Engineer: Which surface of the target does the binder cover? The target is a polysaccharide deacetylase family protein from Rickettsia, possibly just one domain of it.

Target sequence: MKILKIIILGYLLTIVSTSYGSLPNARTIYITSDDGPLPGTKNLINVMLKNKTPITLFMVGLHYDNAKQDVRNFINNARKSPLIDVGNHSYTHAHNHYRYFYHHCSDVIQDLKKNNITLGLKGDHIITRLPGRDVFRPLILKKMIHILQKQKMW

The starting design, a 65-residue minibinder: GKLQISDEDLKKLKSGEEPPPLLKPNVEDVDFDPSEKVTVELEDGERIDARFKQDGDTPRLVPAD

A model of the two together, with the target as the first chain:
């Protein structure tokens, strides 16, 4: 009990210091990029690393597999930095046939699982952004809600 | 990754008038592909479609038009 009280007090002081650094006019943002790797992905990564600015790159598995080996090597080295996160943007990008894709939810799950393997994504907190998410959100929710609730996926 | 940005710098990002301080240039010989888009996502779910633009010697993060 006594050690726990000391830890809580130290934690609260740390929180106050951190909150003071986040003024009321400050906003938290995430910089993200979809559909990579693309011809500009190397330059984008170099800009973010040089400017010490974090980015999340939602990569398409087909684009990754079709990239030249030197591009894949560059990405895999760059993601060792805590500034560079790689997320799942599906393996096929639905082949841009989103209505068909989201009417076949088991195919969506298998496509995402394949891309996790392709990109080397592991663990419980794989960052995922579905292809066409904003435009097809009502369809995704209608068709995927059962699977999302059952598997607790997002 | 997450990042803190002031309301003033967020306004500059939305207007595209000058680079936000978080992207101050030290990037030499960088040529942005215009097809390389980024999304600035806020915690409340607001999204700003953006791109990098070379403006003289300075890469800027500007709205995607």
């Amino acid at each position: 009990m006594k050690i726990l009280k000391i830890i809580i007090l130290g934690y609260l002081l740390t929180i106050v210091s951190t909150s003071y650094g986040s003024l009321p006019n400050a906003r938290t943002i995430y910089i993200t990029s979809d559909d990579g790797p693309l011809p500009g992905t190397k330059n984008l990564i170099n800009v973010m690393l040089k400017n010490k600015t974090p980015i999340t790159l939602f990569m398409v598995g087909l684009h990754y597999d079709n990239a030249k080996q030197d591009v894949r090597n560059f990405i895999n080295n760059a993601r060792k930095s805590p500034l560079i996160d790689v997320g799942n943007h599906s393996y096929t990008h639905a082949h841009n046939h989103y209505r068909y894709f989201y009417h076949h939810c088991s195919d969506v799950i298998q496509d995402l699982k394949k891309n996790n393997i392709t990109l080397g994504l592991k663990g419980d907190h794989i960052i995922t952004r579905l292809p066409g998410r904003d435009v097809f959100r009502p369809l995704i929710l209608k068709k995927m809600i059962h699977i999302l609730q059952k598997q607790k996926m997002w | 990754g997450k990042l803190q940005i002031s309301d003033e710098d967020l306004k500059k990002l939305k207007s595209g008038e000058e680079p936000p301080p978080l992207l101050k240039p030290n990037v030499e010989d960088v040529d942005f592909d215009p097809s390389e888009k980024v999304t600035v996502e806020l915690e409340d779910g607001e999204r700003i479609d953006a791109r990098f633009k070379q403006d003289g010697d300075t890469p800027r993060l500007v709205p995607a038009d």

Analyst: It covers the target's strand from A26 to D34 and the neighbouring helix around L44 and V47. All structures and binding outcomes here come from a prediction model, and none from an assay. Residues are the binder's unless marked as the target's.

Engineer: What does K2→S/E43→L do?

Analyst: It ranks about the same, so the starting design remains the running best. Serine keeps lysine's contact with target Y30 but loses target T28, while leucine touches both. These shifts may offset each other.

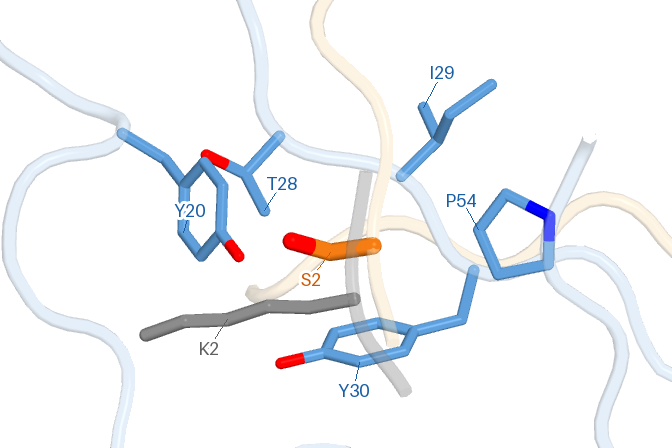
K2→S near target T28 and Y30, with the old side chain gray, the new one orange and target residues blue. These views use one predicted model apiece and draw its polar contacts as dashes; the text goes by what most predictions agree on, which may be fewer bonds.

Engineer: And P25→F/E36→P, both in loops?

Analyst: This pair is predicted to boost binding and becomes the running best. P25 only grazed target N51, whereas phenylalanine lies against target V47, M48, N51 and T53. Position 36 moves from target G40 onto target L44. Both plausibly bury more nonpolar surface, though their shares can't be separated.

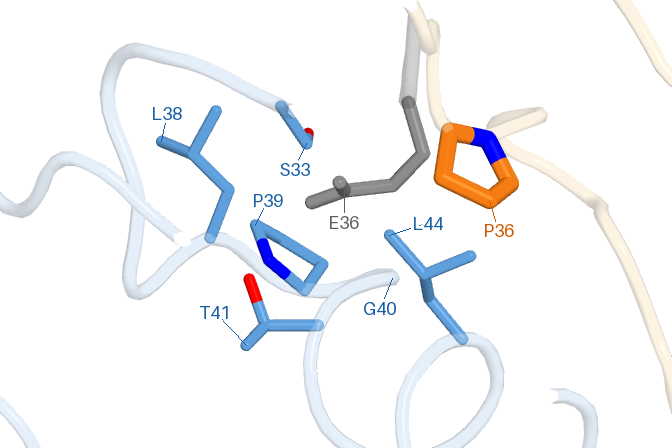
E36→P beside target G40, T41 and L44.

Engineer: How does K2→W/S6→Y fare?

Analyst: It ranks lower. Tryptophan adds contacts with target K5 and I6, and tyrosine reaches target L23, but F25 loses target T53 and V27 loses target V47. The new contacts may come at the expense of helix packing.

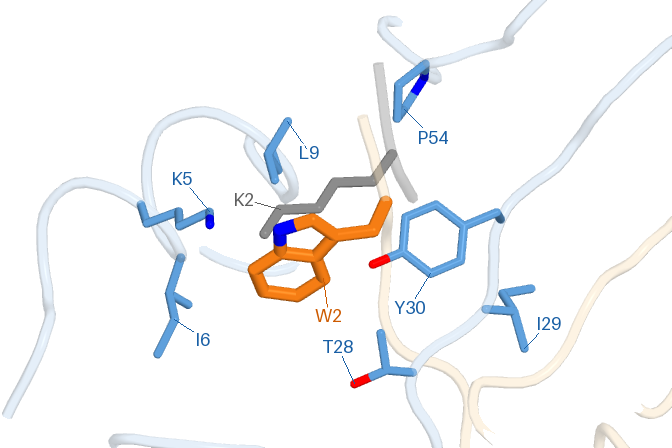
K2→W among target K5, I6, T28 and Y30.

Engineer: What about D31→I/L61→T?

Analyst: It ranks far lower, and the binder can't be placed with confidence. D31 had a backbone hydrogen bond to target N43, and strand residue L61 brushed target I31. With no reliable complex, the contacts can't explain the drop.

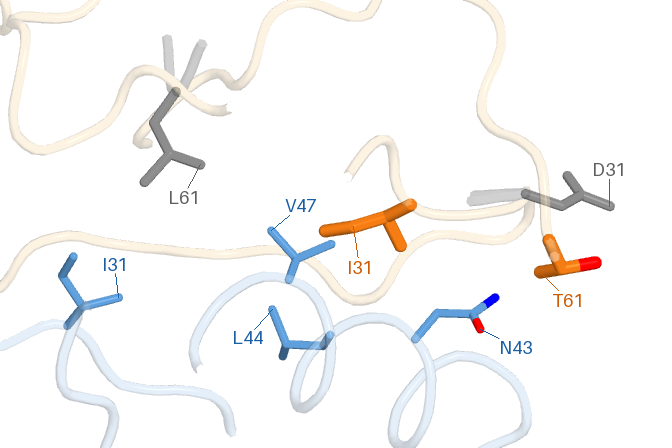
D31→I/L61→T laid onto the earlier design's pose, near target I31 and N43.

Engineer: Take K37→Q/V38→E/T39→Y, at the start of the second strand.

Analyst: Predicted binding diminishes. Glutamine and tyrosine keep their backbone bonds and reach target D34. Glutamate, however, trades valine's packing against target I31 and L44 for a hydrogen bond to target S33. A charge probably suits that nonpolar spot poorly.

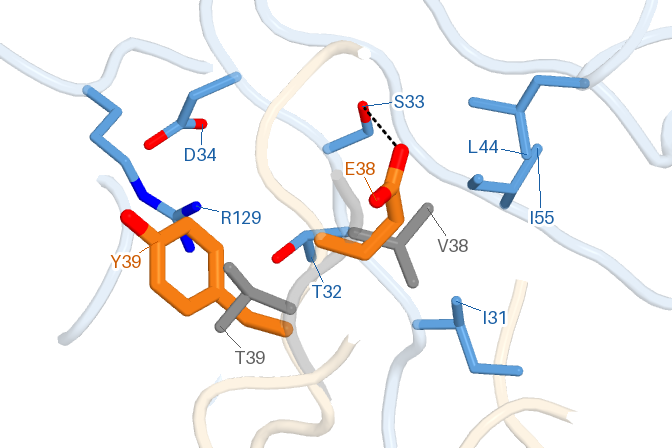
T39→Y and V38→E near target I31, S33, D34 and L44.

Engineer: Where does K2→M/F25→I land?

Analyst: Far lower than the running best. Methionine touches target T28 and Y30, as lysine did. Isoleucine retains target V47 and N51 but misses target M48 and T53, suggesting it is too small to replace the ring.

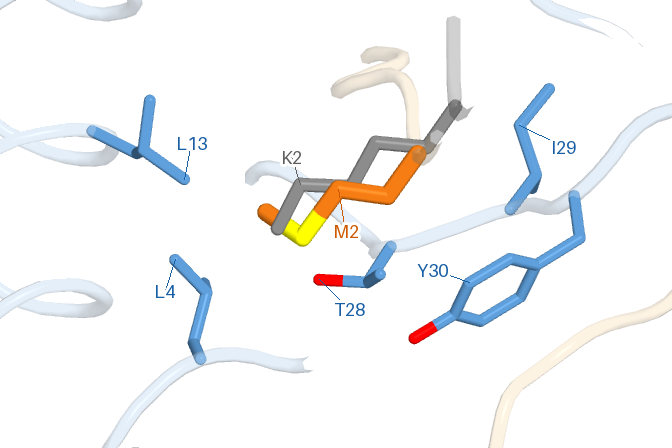
K2→M beside target T28 and Y30.

Engineer: What comes of K37→P/R47→T/R60→S?

Analyst: It is predicted to boost binding greatly and takes over as the running best. Proline keeps the backbone bond to target S33 and adds contact with target L38. Threonine gives up arginine's salt bridge to target D134 but removes a positive charge near target R129, and E41 gains a salt bridge to target R133. Position 60 has no lasting contact either way. Less repulsion and a stiffer loop could both contribute.

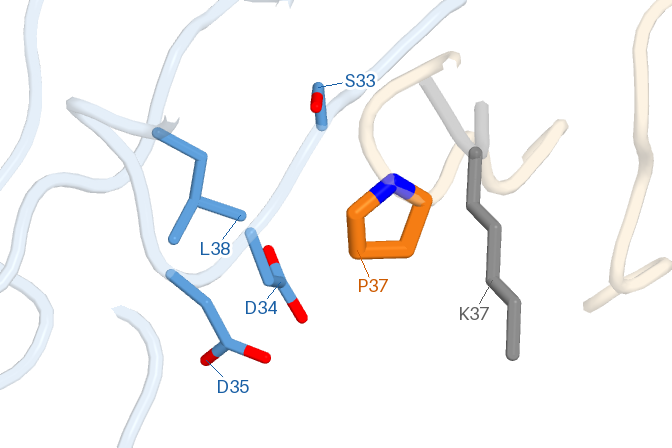
K37→P near target S33, D34 and L38.

Engineer: How about D31→P/V38→A?

Analyst: That design ranks lower. Proline makes a backbone hydrogen bond to target N43, which aspartate now only grazes. Alanine loses valine's light contact with target I31 and L44, perhaps leaving a gap.

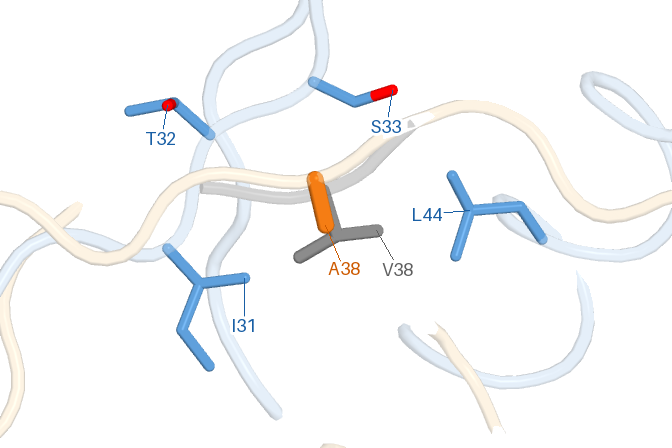
V38→A near target I31, T32, S33 and L44.

Engineer: And L22→A/V38→I?

Analyst: This is predicted to diminish binding. Isoleucine sits more firmly on target L44, but alanine loses leucine's slight contact with target I29, and I5 leaves target R27. Loop residue L22 might support the binder's own fold, though the contacts don't settle it.

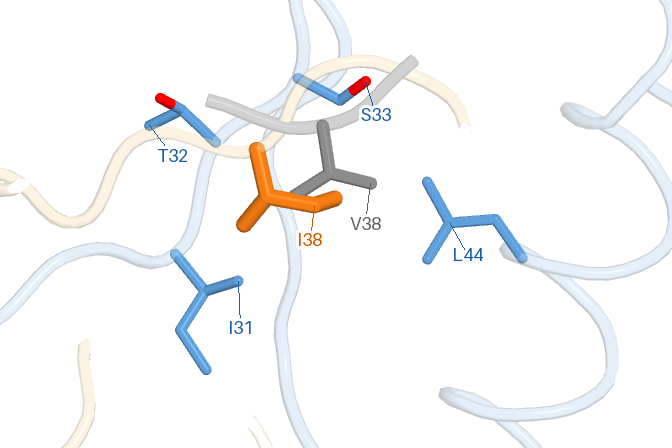
V38→I near target I31, S33 and L44.

Engineer: What happens with E28→K/D31→P?

Analyst: It ranks higher, making it the running best. E28 scarcely met target K50, while K28 hydrogen-bonds to it through the backbone. Proline, like aspartate, only brushes target N43. The loop may be better shaped for the helix, but neither edit appears alone, so neither gets the credit.

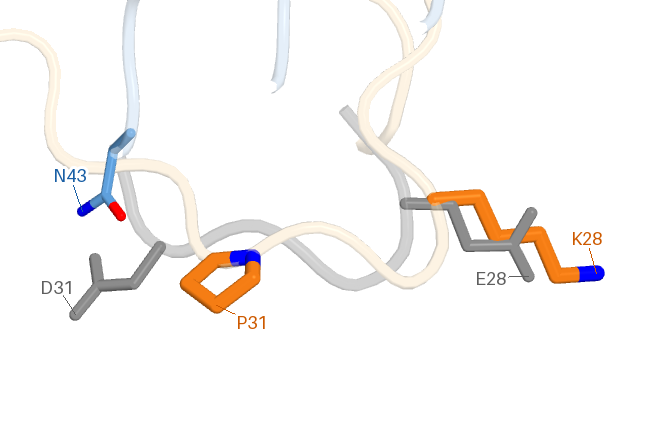
E28→K/D31→P, with target N43.

Engineer: What about G1→P/K2→H/L10→S, toward the N-terminus?

Analyst: Predicted binding diminishes sharply. Proline exchanges glycine's backbone bond to target D85 for packing there and on target P54 and L83, while histidine keeps lysine's partners. Serine, in the binder's helix, nearly loses leucine's contact with target R27, and I5 loses its packing there too. Uncovering that arginine's nonpolar stem may be costly.

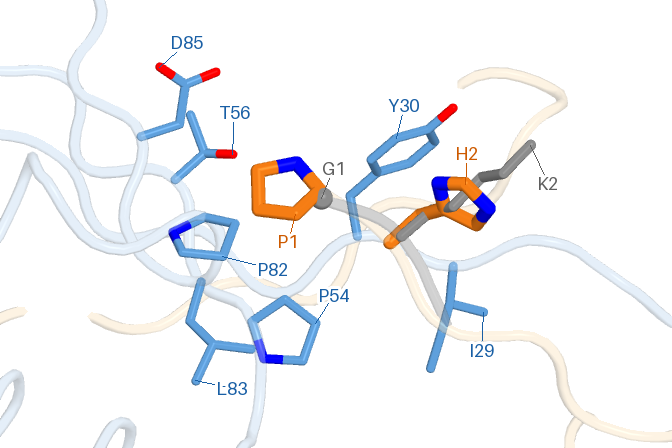
G1→P/K2→H near target Y30, P54, L83 and D85.

Engineer: How does L3→Q/V30→E/L42→N compare?

Analyst: It ranks lower. Glutamine keeps the strand pairing but stops packing against target I29 and I31. Glutamate loosens from target N46 and K50, and asparagine from target I29. Polar side chains likely cover these surfaces less well.

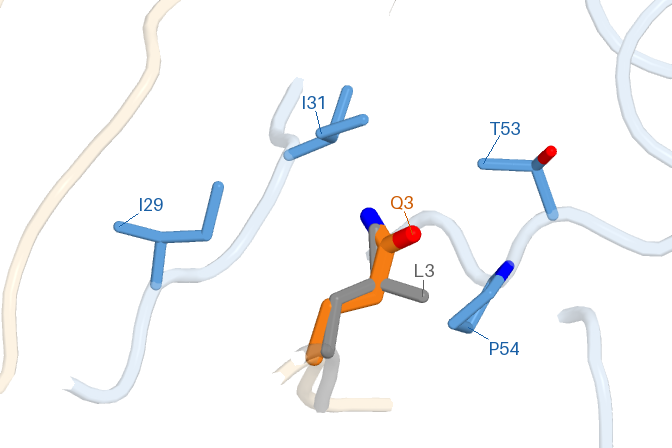
L3→Q near target I29, I31 and P54.

Engineer: And I5→M/N26→G?

Analyst: The pair is predicted to diminish binding. Backbone bonds persist at both positions, but methionine loses isoleucine's packing on target R27, and glycine has no side chain to rest on target K50. K28 and V30 also release that lysine, perhaps because glycine loosens the loop.

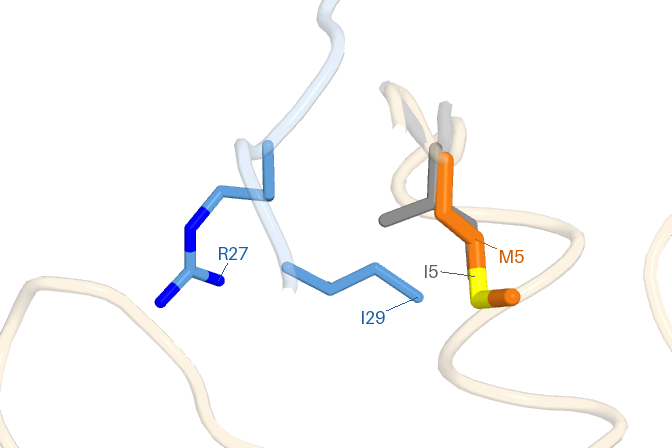
I5→M beside target R27 and I29.

Engineer: What does D7→E/P36→E/P37→K give?

Analyst: Much the same rank, so the running best stands. E7 swaps a backbone bond with target N25 for a salt bridge to target R27. E36 leaves target T41 and L44 but hydrogen-bonds to target G40, and K37 keeps the bond to target S33. Either the prolines matter little or the new bonds compensate.

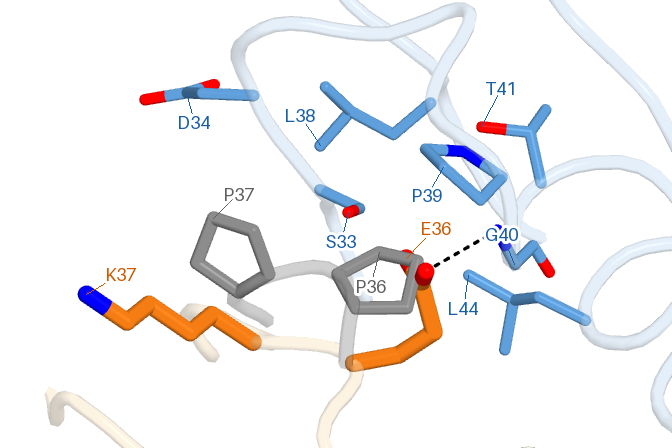
P36→E/P37→K near target S33, G40 and L44.

Engineer: What is the outcome for N26→Q/K28→L?

Analyst: It ranks far lower. Glutamine keeps the backbone bond to target N51 but leaves target K50, and leucine makes no lasting contact. V30 also lifts off target N46 and K50, so the loop seems to lose its hold on that side of the helix.

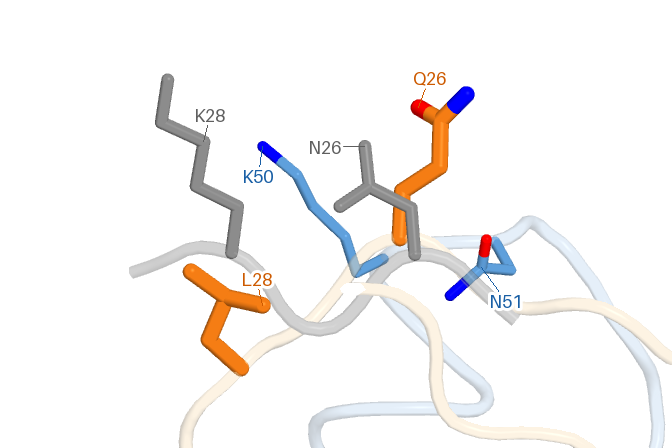
N26→Q/K28→L beside target K50 and N51.

Engineer: And K2→M/F25→R?

Analyst: A large drop in predicted binding follows. Methionine again matches lysine's contacts. Arginine engages only target N51, abandoning target V47, M48 and T53, while N26 and K28 lose their hydrogen bonds. A flexible, charged side chain probably fits this largely nonpolar patch badly.

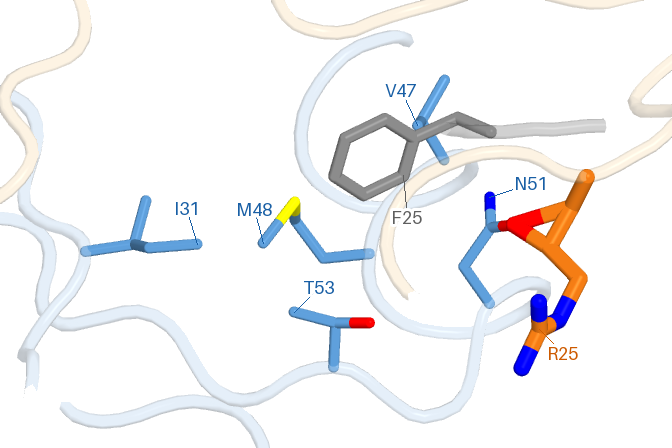
F25→R near target V47, M48, N51 and T53.

Engineer: How does L3→M/F25→V/V30→I do?

Analyst: It comes out far lower. Methionine preserves leucine's contacts, and isoleucine shifts from target K50 toward target N43 and V47. Valine reaches only target N51, and K28 loses its bond to target K50. The missing ring is the likeliest cause.

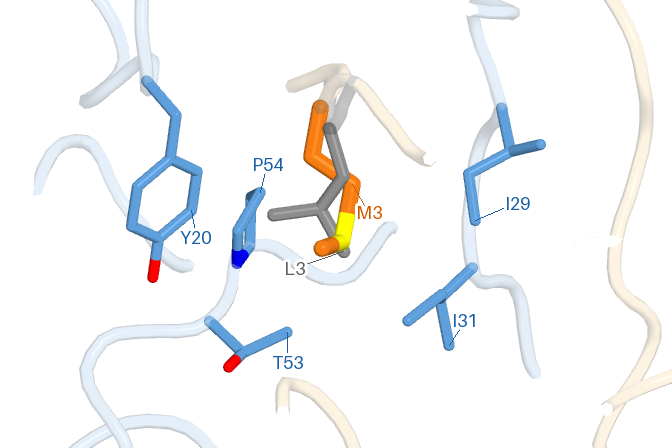
L3→M among target I29, I31 and P54.

Engineer: What about L3→V/D7→N?

Analyst: It is predicted to diminish binding. Asparagine keeps aspartate's contacts with target N25, but the shorter valine no longer reaches target I31, which suggests length matters at position 3. V30 also loses target N46 and K50.

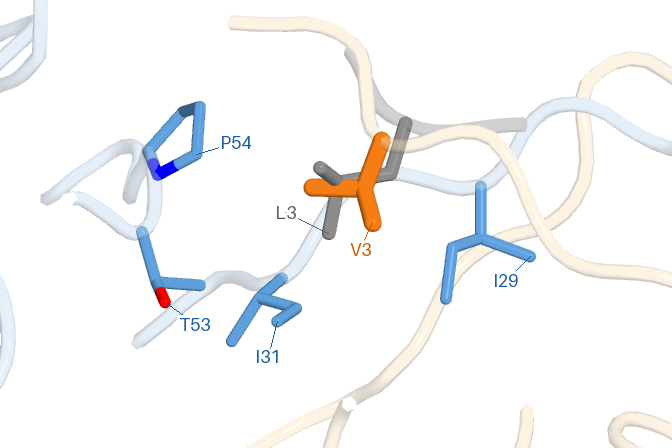
L3→V near target I29, I31 and P54.

Engineer: And Q4→N/F25→Y/E43→M?

Analyst: This ranks far lower. Asparagine still hydrogen-bonds to target T28. Methionine adds target Y30 but lacks glutamate's backbone pairing with target T28. Tyrosine misses target M48, and K28 and V30 let go of target K50. Its hydroxyl may displace the loop, though the edits can't be disentangled.

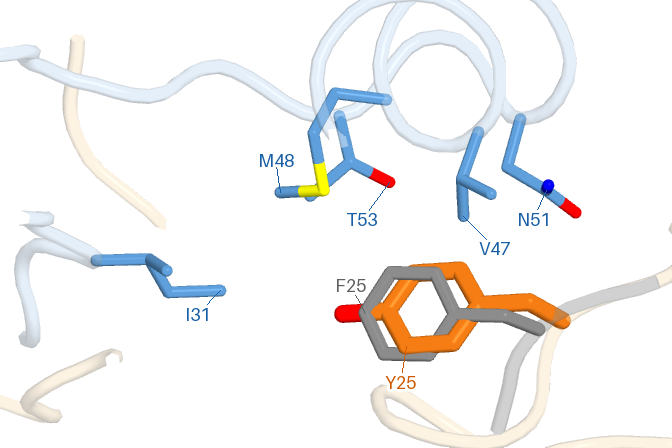
F25→Y near target V47, M48, N51 and T53.

Engineer: Which design is best overall?

Analyst: The one carrying P25→F/E28→K/D31→P/E36→P/K37→P/R47→T/R60→S. It ranks far higher than the start, and its predicted interface is confident.

Final sequence: GKLQISDEDLKKLKSGEEPPPLLKFNVKDVPFDPSPPVTVELEDGETIDARFKQDGDTPSLVPAD

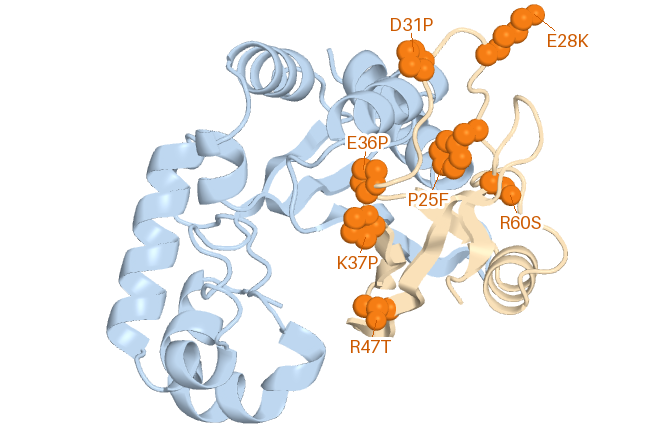
The final complex, target pale blue and binder pale orange, with side chains that differ from the start as orange spheres.

Engineer: So what does this target want from a binder?

Analyst: The predictions favor backbone pairing along the target's strand, through L3, I5, T39, E41 and E43, backed by nonpolar side chains. L3, I5, V40 and L42 cover target I29, leucine at 3 also reaches target I31, and L10 rests on target R27.

On the target's helix, they favor phenylalanine at 25, with N26, K28 and V30 gathered around target K50. Every design replacing that phenylalanine ranks far lower, although each carries other edits. Valine is the best-supported choice at 38. Near target R129 and R133, they favor an acid at 41 and a small, neutral residue at 47. Positions 36 and 37 appear more forgiving.

The predictions argue against polar or shorter side chains on the nonpolar patches, a positive charge beside those target arginines, and extra contacts that pull the loop off the helix.